Target, Peptidase E from Flavobacteriaceae: MKALKYTLFIFLFTLFSFTTVHKYYVSITQIEYVKDKQSLQIISRIFVDDFEKLLRQRYDETITLNNNEDELTIDTYIEKYLLNKITISINNQPKVLTFIGKKYDDDIMHCYLEIENISSIKNFQIQNKVLYDVFDDQKNIVRTKINGKHKTFVLIPENDKGLLNF

Starting binder, an 82-residue minibinder: MSERERKLERLKEIIESQRSKSWDNDKELDRLLRQFGRRSAAGGGDGDDEEDREKMEYYLEQILQYLRRNDDDDDDDDDDDD

Modelled complex:
Amino acid sequence: MKALKYTLFIFLFTLFSFTTVHKYYVSITQIEYVKDKQSLQIISRIFVDDFEKLLRQRYDETITLNNNEDELTIDTYIEKYLLNKITISINNQPKVLTFIGKKYDDDIMHCYLEIENISSIKNFQIQNKVLYDVFDDQKNIVRTKINGKHKTFVLIPENDKGLLNF
Amino acid sequence: MSERERKLERLKEIIESQRSKSWDNDKELDRLLRQFGRRSAAGGGDGDDEEDREKMEYYLEQILQYLRRNDDDDDDDDDDDD
């Protein structure tokens, strides 16, 4: 009888030990076209905890970010995910993104991506589905600086594309 | 040279160029985003879900207000009807 009571108490205590859940989930992707370099420069800011949950669910349950181990393997997973979830078309042509690397700043991961050899931009479309496969309430904010035009998009699963014409 | 070495060299260039406004490193955006993240993760208050949601909406609004501070397109078209 005492052992059963302790087992039930431990089980009930485990149920109450759920981790705190974010009520809103946000990423921010800044995009700048640098015409002199023919480069579209992309910085995605993603919370480390949010992305760690994704990587553990999708690729490897043992993944831990921001610990200086297995960085080549982690970079491979980040690259595969971001290039699958961020789609950019320029002048009505899909473009291939290059993942350059990441830098941690406390609880925020900065991911650097680039599209090269862009001589001009007459129209621009981005679809950003980052973390929609993990969080229903994910918002993906996209800020663009292209041809002197500054624009901010707030993307959600139901409306995940931003479009600019010049 | 290996692909890893090329990516590391490229990353060093990006970090170095952030002093010159290429690859915009926006520390204020990082501060606002971190403030949002700490509020959403803190949990454990006795507040109801609506109060917590209102706080997070407030911090999200601050992020959006900051990002949109230089957006020129929202009001400029009305000034051209002179």

The site is mostly β-strands and their adjoining loops, mixing hydrophobic target residues such as I28, F47 and I100 with charged ones such as R45, E114 and R143. The binder lays two helices across it. All structures and binding outcomes here are predictions from modelled interfaces, not measurements. Each candidate is compared with the parent, the best design so far.

## Candidate 1

What happens when the binder takes L29F, L64F and D73S, all within its helices?

Prediction: Computed binding goes down sharply. Binder L29 sat against target I28, Q30 and R45, and L64 against target I141 and V154, while D73 had no steady partner. The rings may be too bulky, but the candidate cannot be placed reliably, so the cause is uncertain. The parent stays.

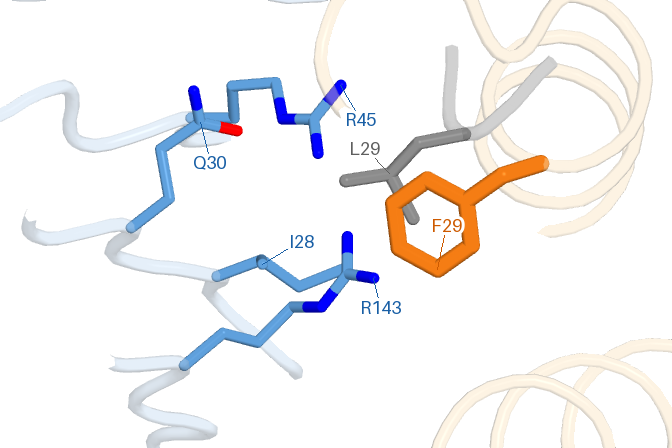
L29F near target I28, Q30, R45 and R143, with the old side chain gray, the new one orange and target residues blue. Dashes in these pictures mark polar contacts in a single prediction; the text follows the consensus of the predictions, so the two can differ.

## Candidate 2

How do Q18R and A41R in helix 1 fare alongside N70L in helix 2?

Prediction: Predicted affinity is higher. Binder position 18 trades a hydrogen bond with target Y112 for a salt bridge to E32 and contact with I43. Binder R41 reaches target F47 and D50, where alanine had no partner, and L70 rests against target R143, which asparagine only grazed. Pairing arginines with acids plausibly helps, though the pose also shifts. All three mutations carry forward.

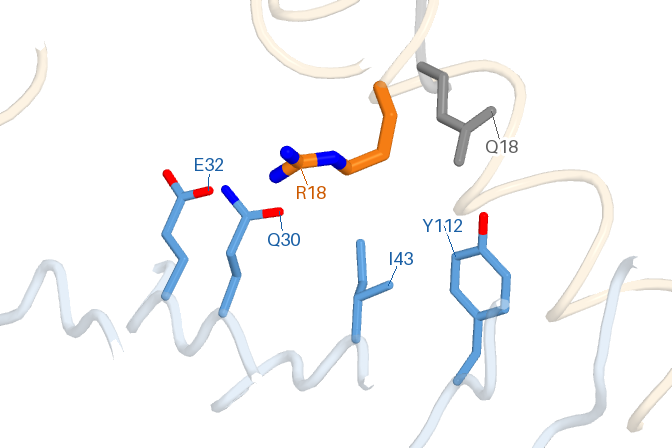
Q18R with target Q30, E32, I43 and Y112.

## Candidate 3

What follows from R10Y and D71Q, one in each helix?

Prediction: The candidate comes out far behind in the prediction. Binder R10 lay on target I100 and paired with E114; tyrosine keeps neither contact. Binder Q71 touches target H150 and K151 but lacks aspartate's salt bridge to R143 and hydrogen bond to T152. The pose shifts, and the lost charge pairs are likely culprits. Neither mutation is kept.

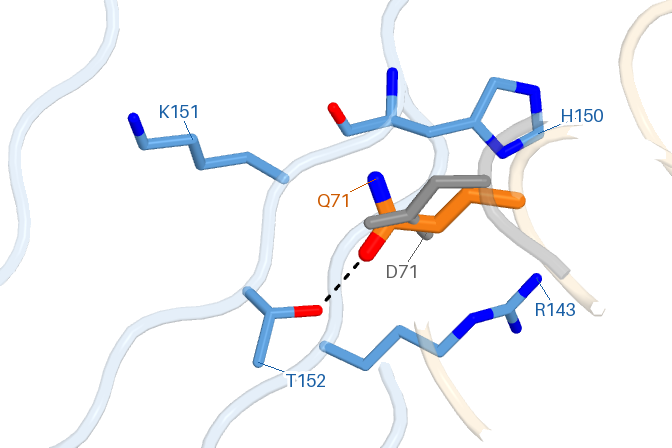
D71Q with target R143, H150, K151 and T152.

## Candidate 4

What do K7F and R10K do near the start of helix 1?

Prediction: Predicted binding is much weaker. Binder K7 paired with target E79 and hydrogen-bonded to the F99 backbone, whereas phenylalanine merely brushes I100. Binder K10 stays positive yet loses target I100 and E114 in the shifted pose, so charge alone may not suffice there. The parent stands.

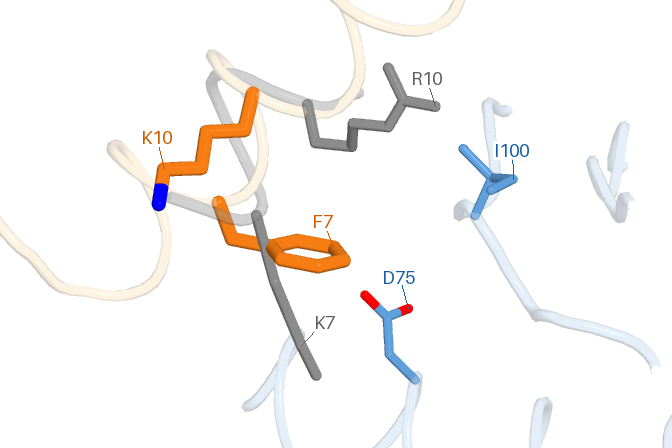
K7F and R10K with target D75 and I100, the old binder laid onto the new pose.

## Candidate 5

Where do R18M and L70V take the design?

Prediction: Predicted affinity decreases greatly. Binder M18 lies against target Q41 and Y112 but cannot replace arginine's salt bridge to E32. The shorter V70 hardly reaches target R143, and binder K7 loses its partners too. Both mutations are dropped.

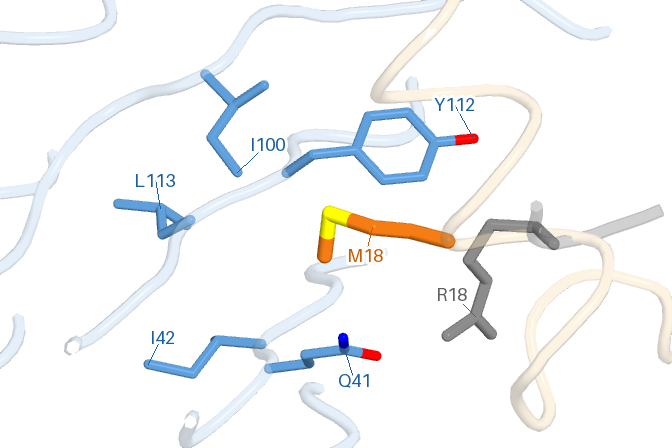
R18M with target Q41, I42, I100, Y112 and L113, the old binder laid onto the new pose.

## Candidate 6

What comes of placing aromatic rings on both helices with I14Y and L64W?

Prediction: Computed binding goes down a long way. Binder Y14 adds target I100 and E114 to isoleucine's contact with Y112, and W64 exchanges target I141 for T152 while keeping V154. However, the pose shifts, separating binder K7 from target E79 and binder R10 from target I100. The rings may fit only by displacing other contacts. The parent remains.

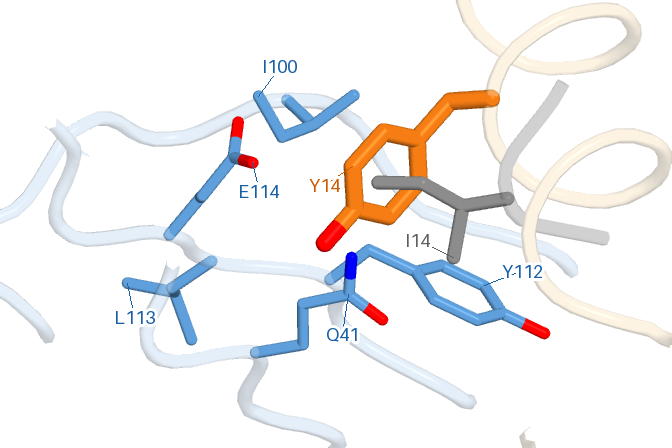
I14Y with target Q41, I100, Y112, L113 and E114.

## Candidate 7

How does the binder respond to S17H in helix 1 and L64I in helix 2?

Prediction: This candidate comes out ahead in the prediction. Binder H17 skims target E32, V34 and Q41, where serine had no steady contact. Binder I64 keeps target V154 but gives up I141, and binder D26 gains a hydrogen bond to target Q30. These modest changes do not clearly explain the gain. Both mutations join the parent.

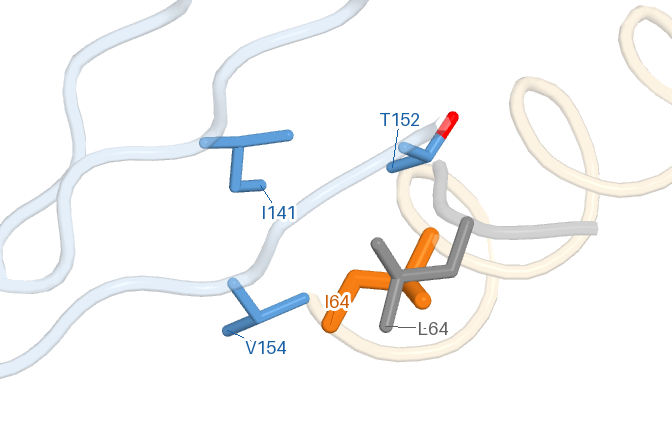
L64I with target I141, T152 and V154.

## Candidate 8

What is the effect of I14A, R18E and D30E together in helix 1?

Prediction: Predicted affinity is far lower. Binder A14 keeps target Y112 but loses Q41. Binder E18 abandons target E32 and pairs with R45 and K103, while E30 loses aspartate's bridge to R45 and remains near the like-charged target D105. The new charge pairs apparently do not make up for the losses. None of the mutations is retained.

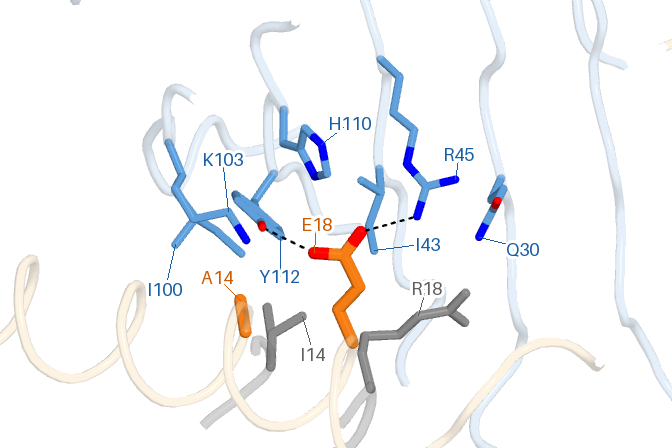
R18E and I14A with target Q30, I43, R45, I100, K103, H110 and Y112.

## Candidate 9

What about D26E in helix 1, D49S in the loop and I64G in helix 2?

Prediction: Predicted binding is substantially weaker. Binder E26 still pairs with target R45 but loses the hydrogen bond to Q30. Binder position 49 is peripheral with either residue. G64 has no side chain to cover target V154, and glycine may also loosen the helix. The parent is unchanged.

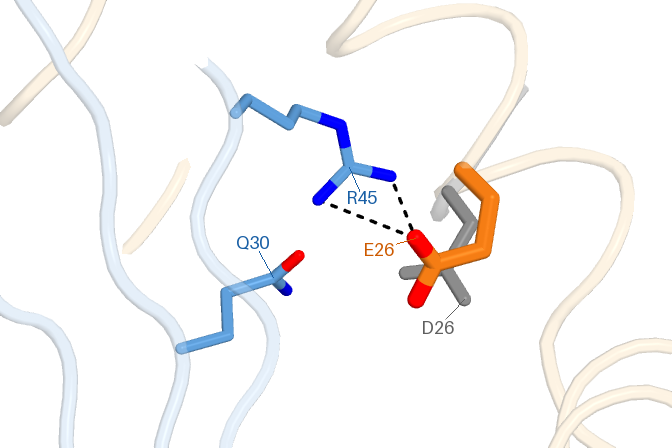
D26E with target Q30 and R45.

## Candidate 10

How do R4L and L70K, near opposite ends of the binder, compare with the parent?

Prediction: Predicted affinity decreases steeply. Binder R4 only grazed target L72, and leucine finds no steady partner. Binder K70 puts a positive charge beside target R143, where leucine had nestled, so repulsion is a reasonable suspect. The pose shifts and binder R18 loses target E32. Both mutations are discarded.

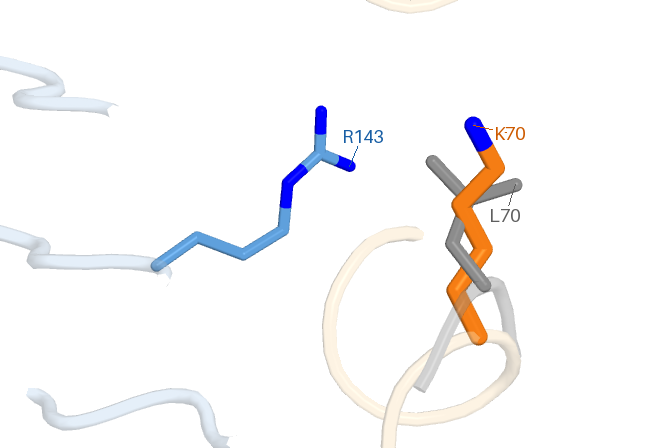
L70K with target R143.

## Candidate 11

What results from L33Y and G44R in helix 1, plus M56T in helix 2?

Prediction: Computed binding goes up. Binder Y33 preserves leucine's contacts with target I28, R45, F47 and I108, and adds hydrogen bonds to the backbone of V26, R45 and F47. Binder R44 reaches target K23 and Y25 and pairs with D50, where glycine offered nothing. Binder T56 touches target Y24, as methionine did. Adding polar bonds while preserving packing probably helps, though credit cannot be divided. All three carry forward.

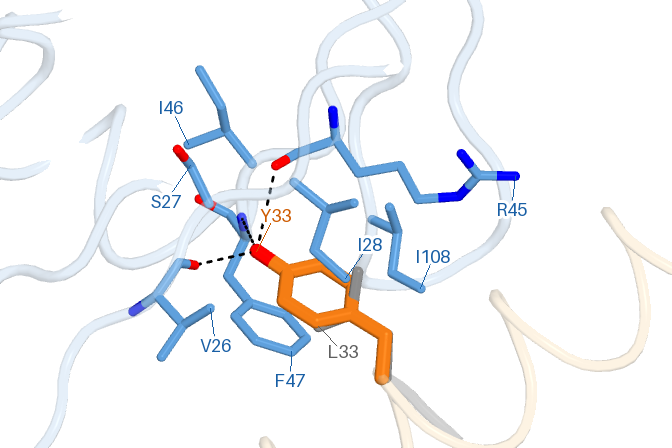
L33Y with target V26, S27, I28, R45, I46, F47 and I108.

## Candidate 12

What do neighbouring isoleucines, R10I and L11I, do to helix 1?

Prediction: Predicted affinity is lower. Binder I10 stays on target I100 but forfeits the E114 salt bridge. Binder I11 adds target G101 and K103 to leucine's I100 and Y112, while binder K7 loses target E79 and F99. The extra packing seems a poor exchange for those polar bonds. The parent holds.

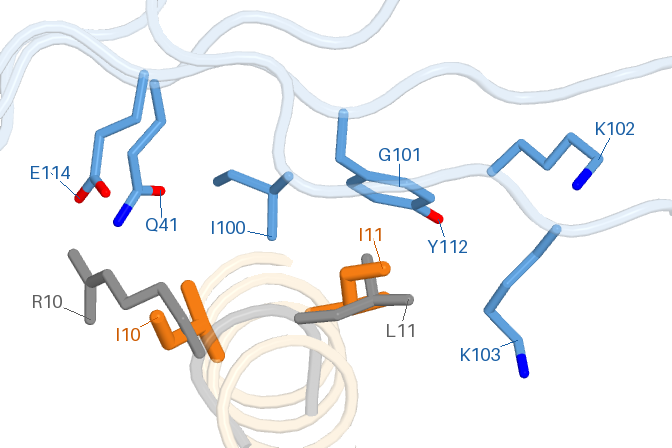
L11I and R10I with target Q41, I100, G101, K102, K103, Y112 and E114.

## Candidate 13

How do S22H and G43F, both in helix 1, affect the design?

Prediction: Predicted binding is stronger. Binder H22 touches and hydrogen-bonds to target E32, where serine had no steady partner. Binder F43 keeps glycine's backbone hydrogen bond to target K23 and lays its ring against V21, K23 and Y24. Both appear to use previously vacant surface, and both enter the parent.

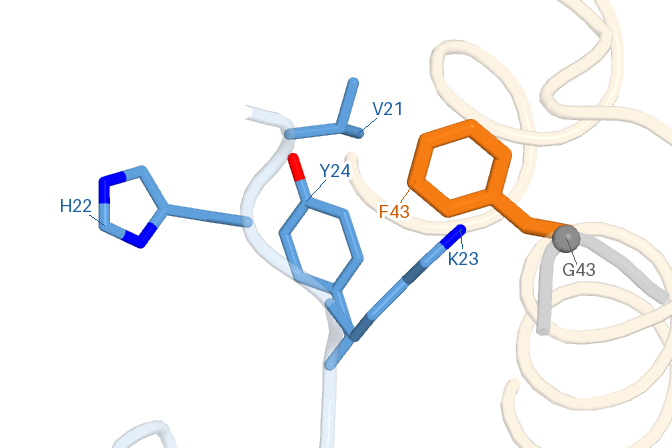
G43F with target V21, H22, K23 and Y24.

## Candidate 14

What happens when D30Q and D74Q neutralize an acid in each helix?

Prediction: The pair comes out behind in the prediction. Binder Q30 replaces an unfavourable approach to target D105 with a hydrogen bond, but loses R45 and H110. Binder Q74 keeps target H150 and adds hydrogen bonds to it and R143. Binder H22 also leaves target E32. The broken R45 salt bridge may outweigh the gains. Neither mutation stays.

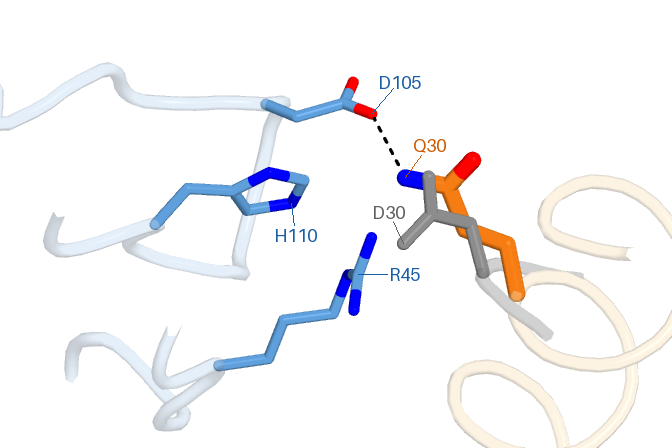
D30Q with target R45, D105 and H110.

## Candidate 15

What do R18H and S40M bring to helix 1?

Prediction: Computed binding goes down. Binder H18 contacts target I100 and E114 instead of E32 and I43. Binder M40 lies on target Y24 and F47 but loses serine's hydrogen bond to the Y24 backbone, and binder K7 loses its partners. Once more, losing the arginine's bridge to target E32 may contribute. The parent is retained.

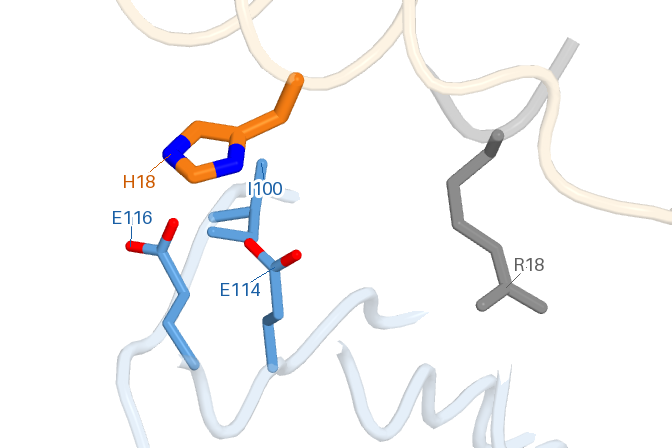
R18H with target I100, E114 and E116, the old binder laid onto the new pose.

## The resulting design

Candidate 13 is the best overall, with a confidently modelled interface and much stronger predicted binding than the start. It carries S17H, Q18R, S22H, L33Y, A41R, G43F, G44R, M56T, L64I and N70L.

Its sequence: MSERERKLERLKEIIEHRRSKHWDNDKELDRLYRQFGRRSRAFRGDGDDEEDREKTEYYLEQIIQYLRRLDDDDDDDDDDDD

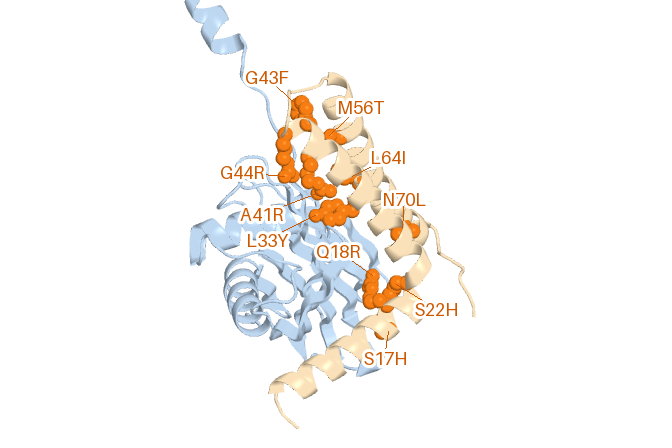
The final complex, target pale blue and binder pale orange, with side chains that differ from the start as orange spheres.

## What the target wants

Mutations always came in groups, so these preferences are inferences. The predictions favor charge pairs along the interface: binder K7, R10, R18 and R44 facing target E79, E114, E32 and D50, and binder R41 facing target D49 and D107. Binder aspartates 26 and 30 suit target R45, and aspartate 71 suits R143. Histidines at binder positions 17 and 22 add hydrogen bonds to target E32.

For packing, they favor aromatic rings at binder positions 33 and 43: a tyrosine that also bonds to target backbone near F47, and a phenylalanine beside target Y24. Medium aliphatic side chains suit binder positions 11, 14, 29, 64 and 70, particularly isoleucine at 64 against target V154 and leucine at 70 against target R143.

The predictions argue against replacing binder R10, R18 or D30, even with residues of similar chemistry. They also disfavor large rings at binder positions 14, 29 and 64, shrinking 14, 64 or 70, and a lysine at 70 beside target R143.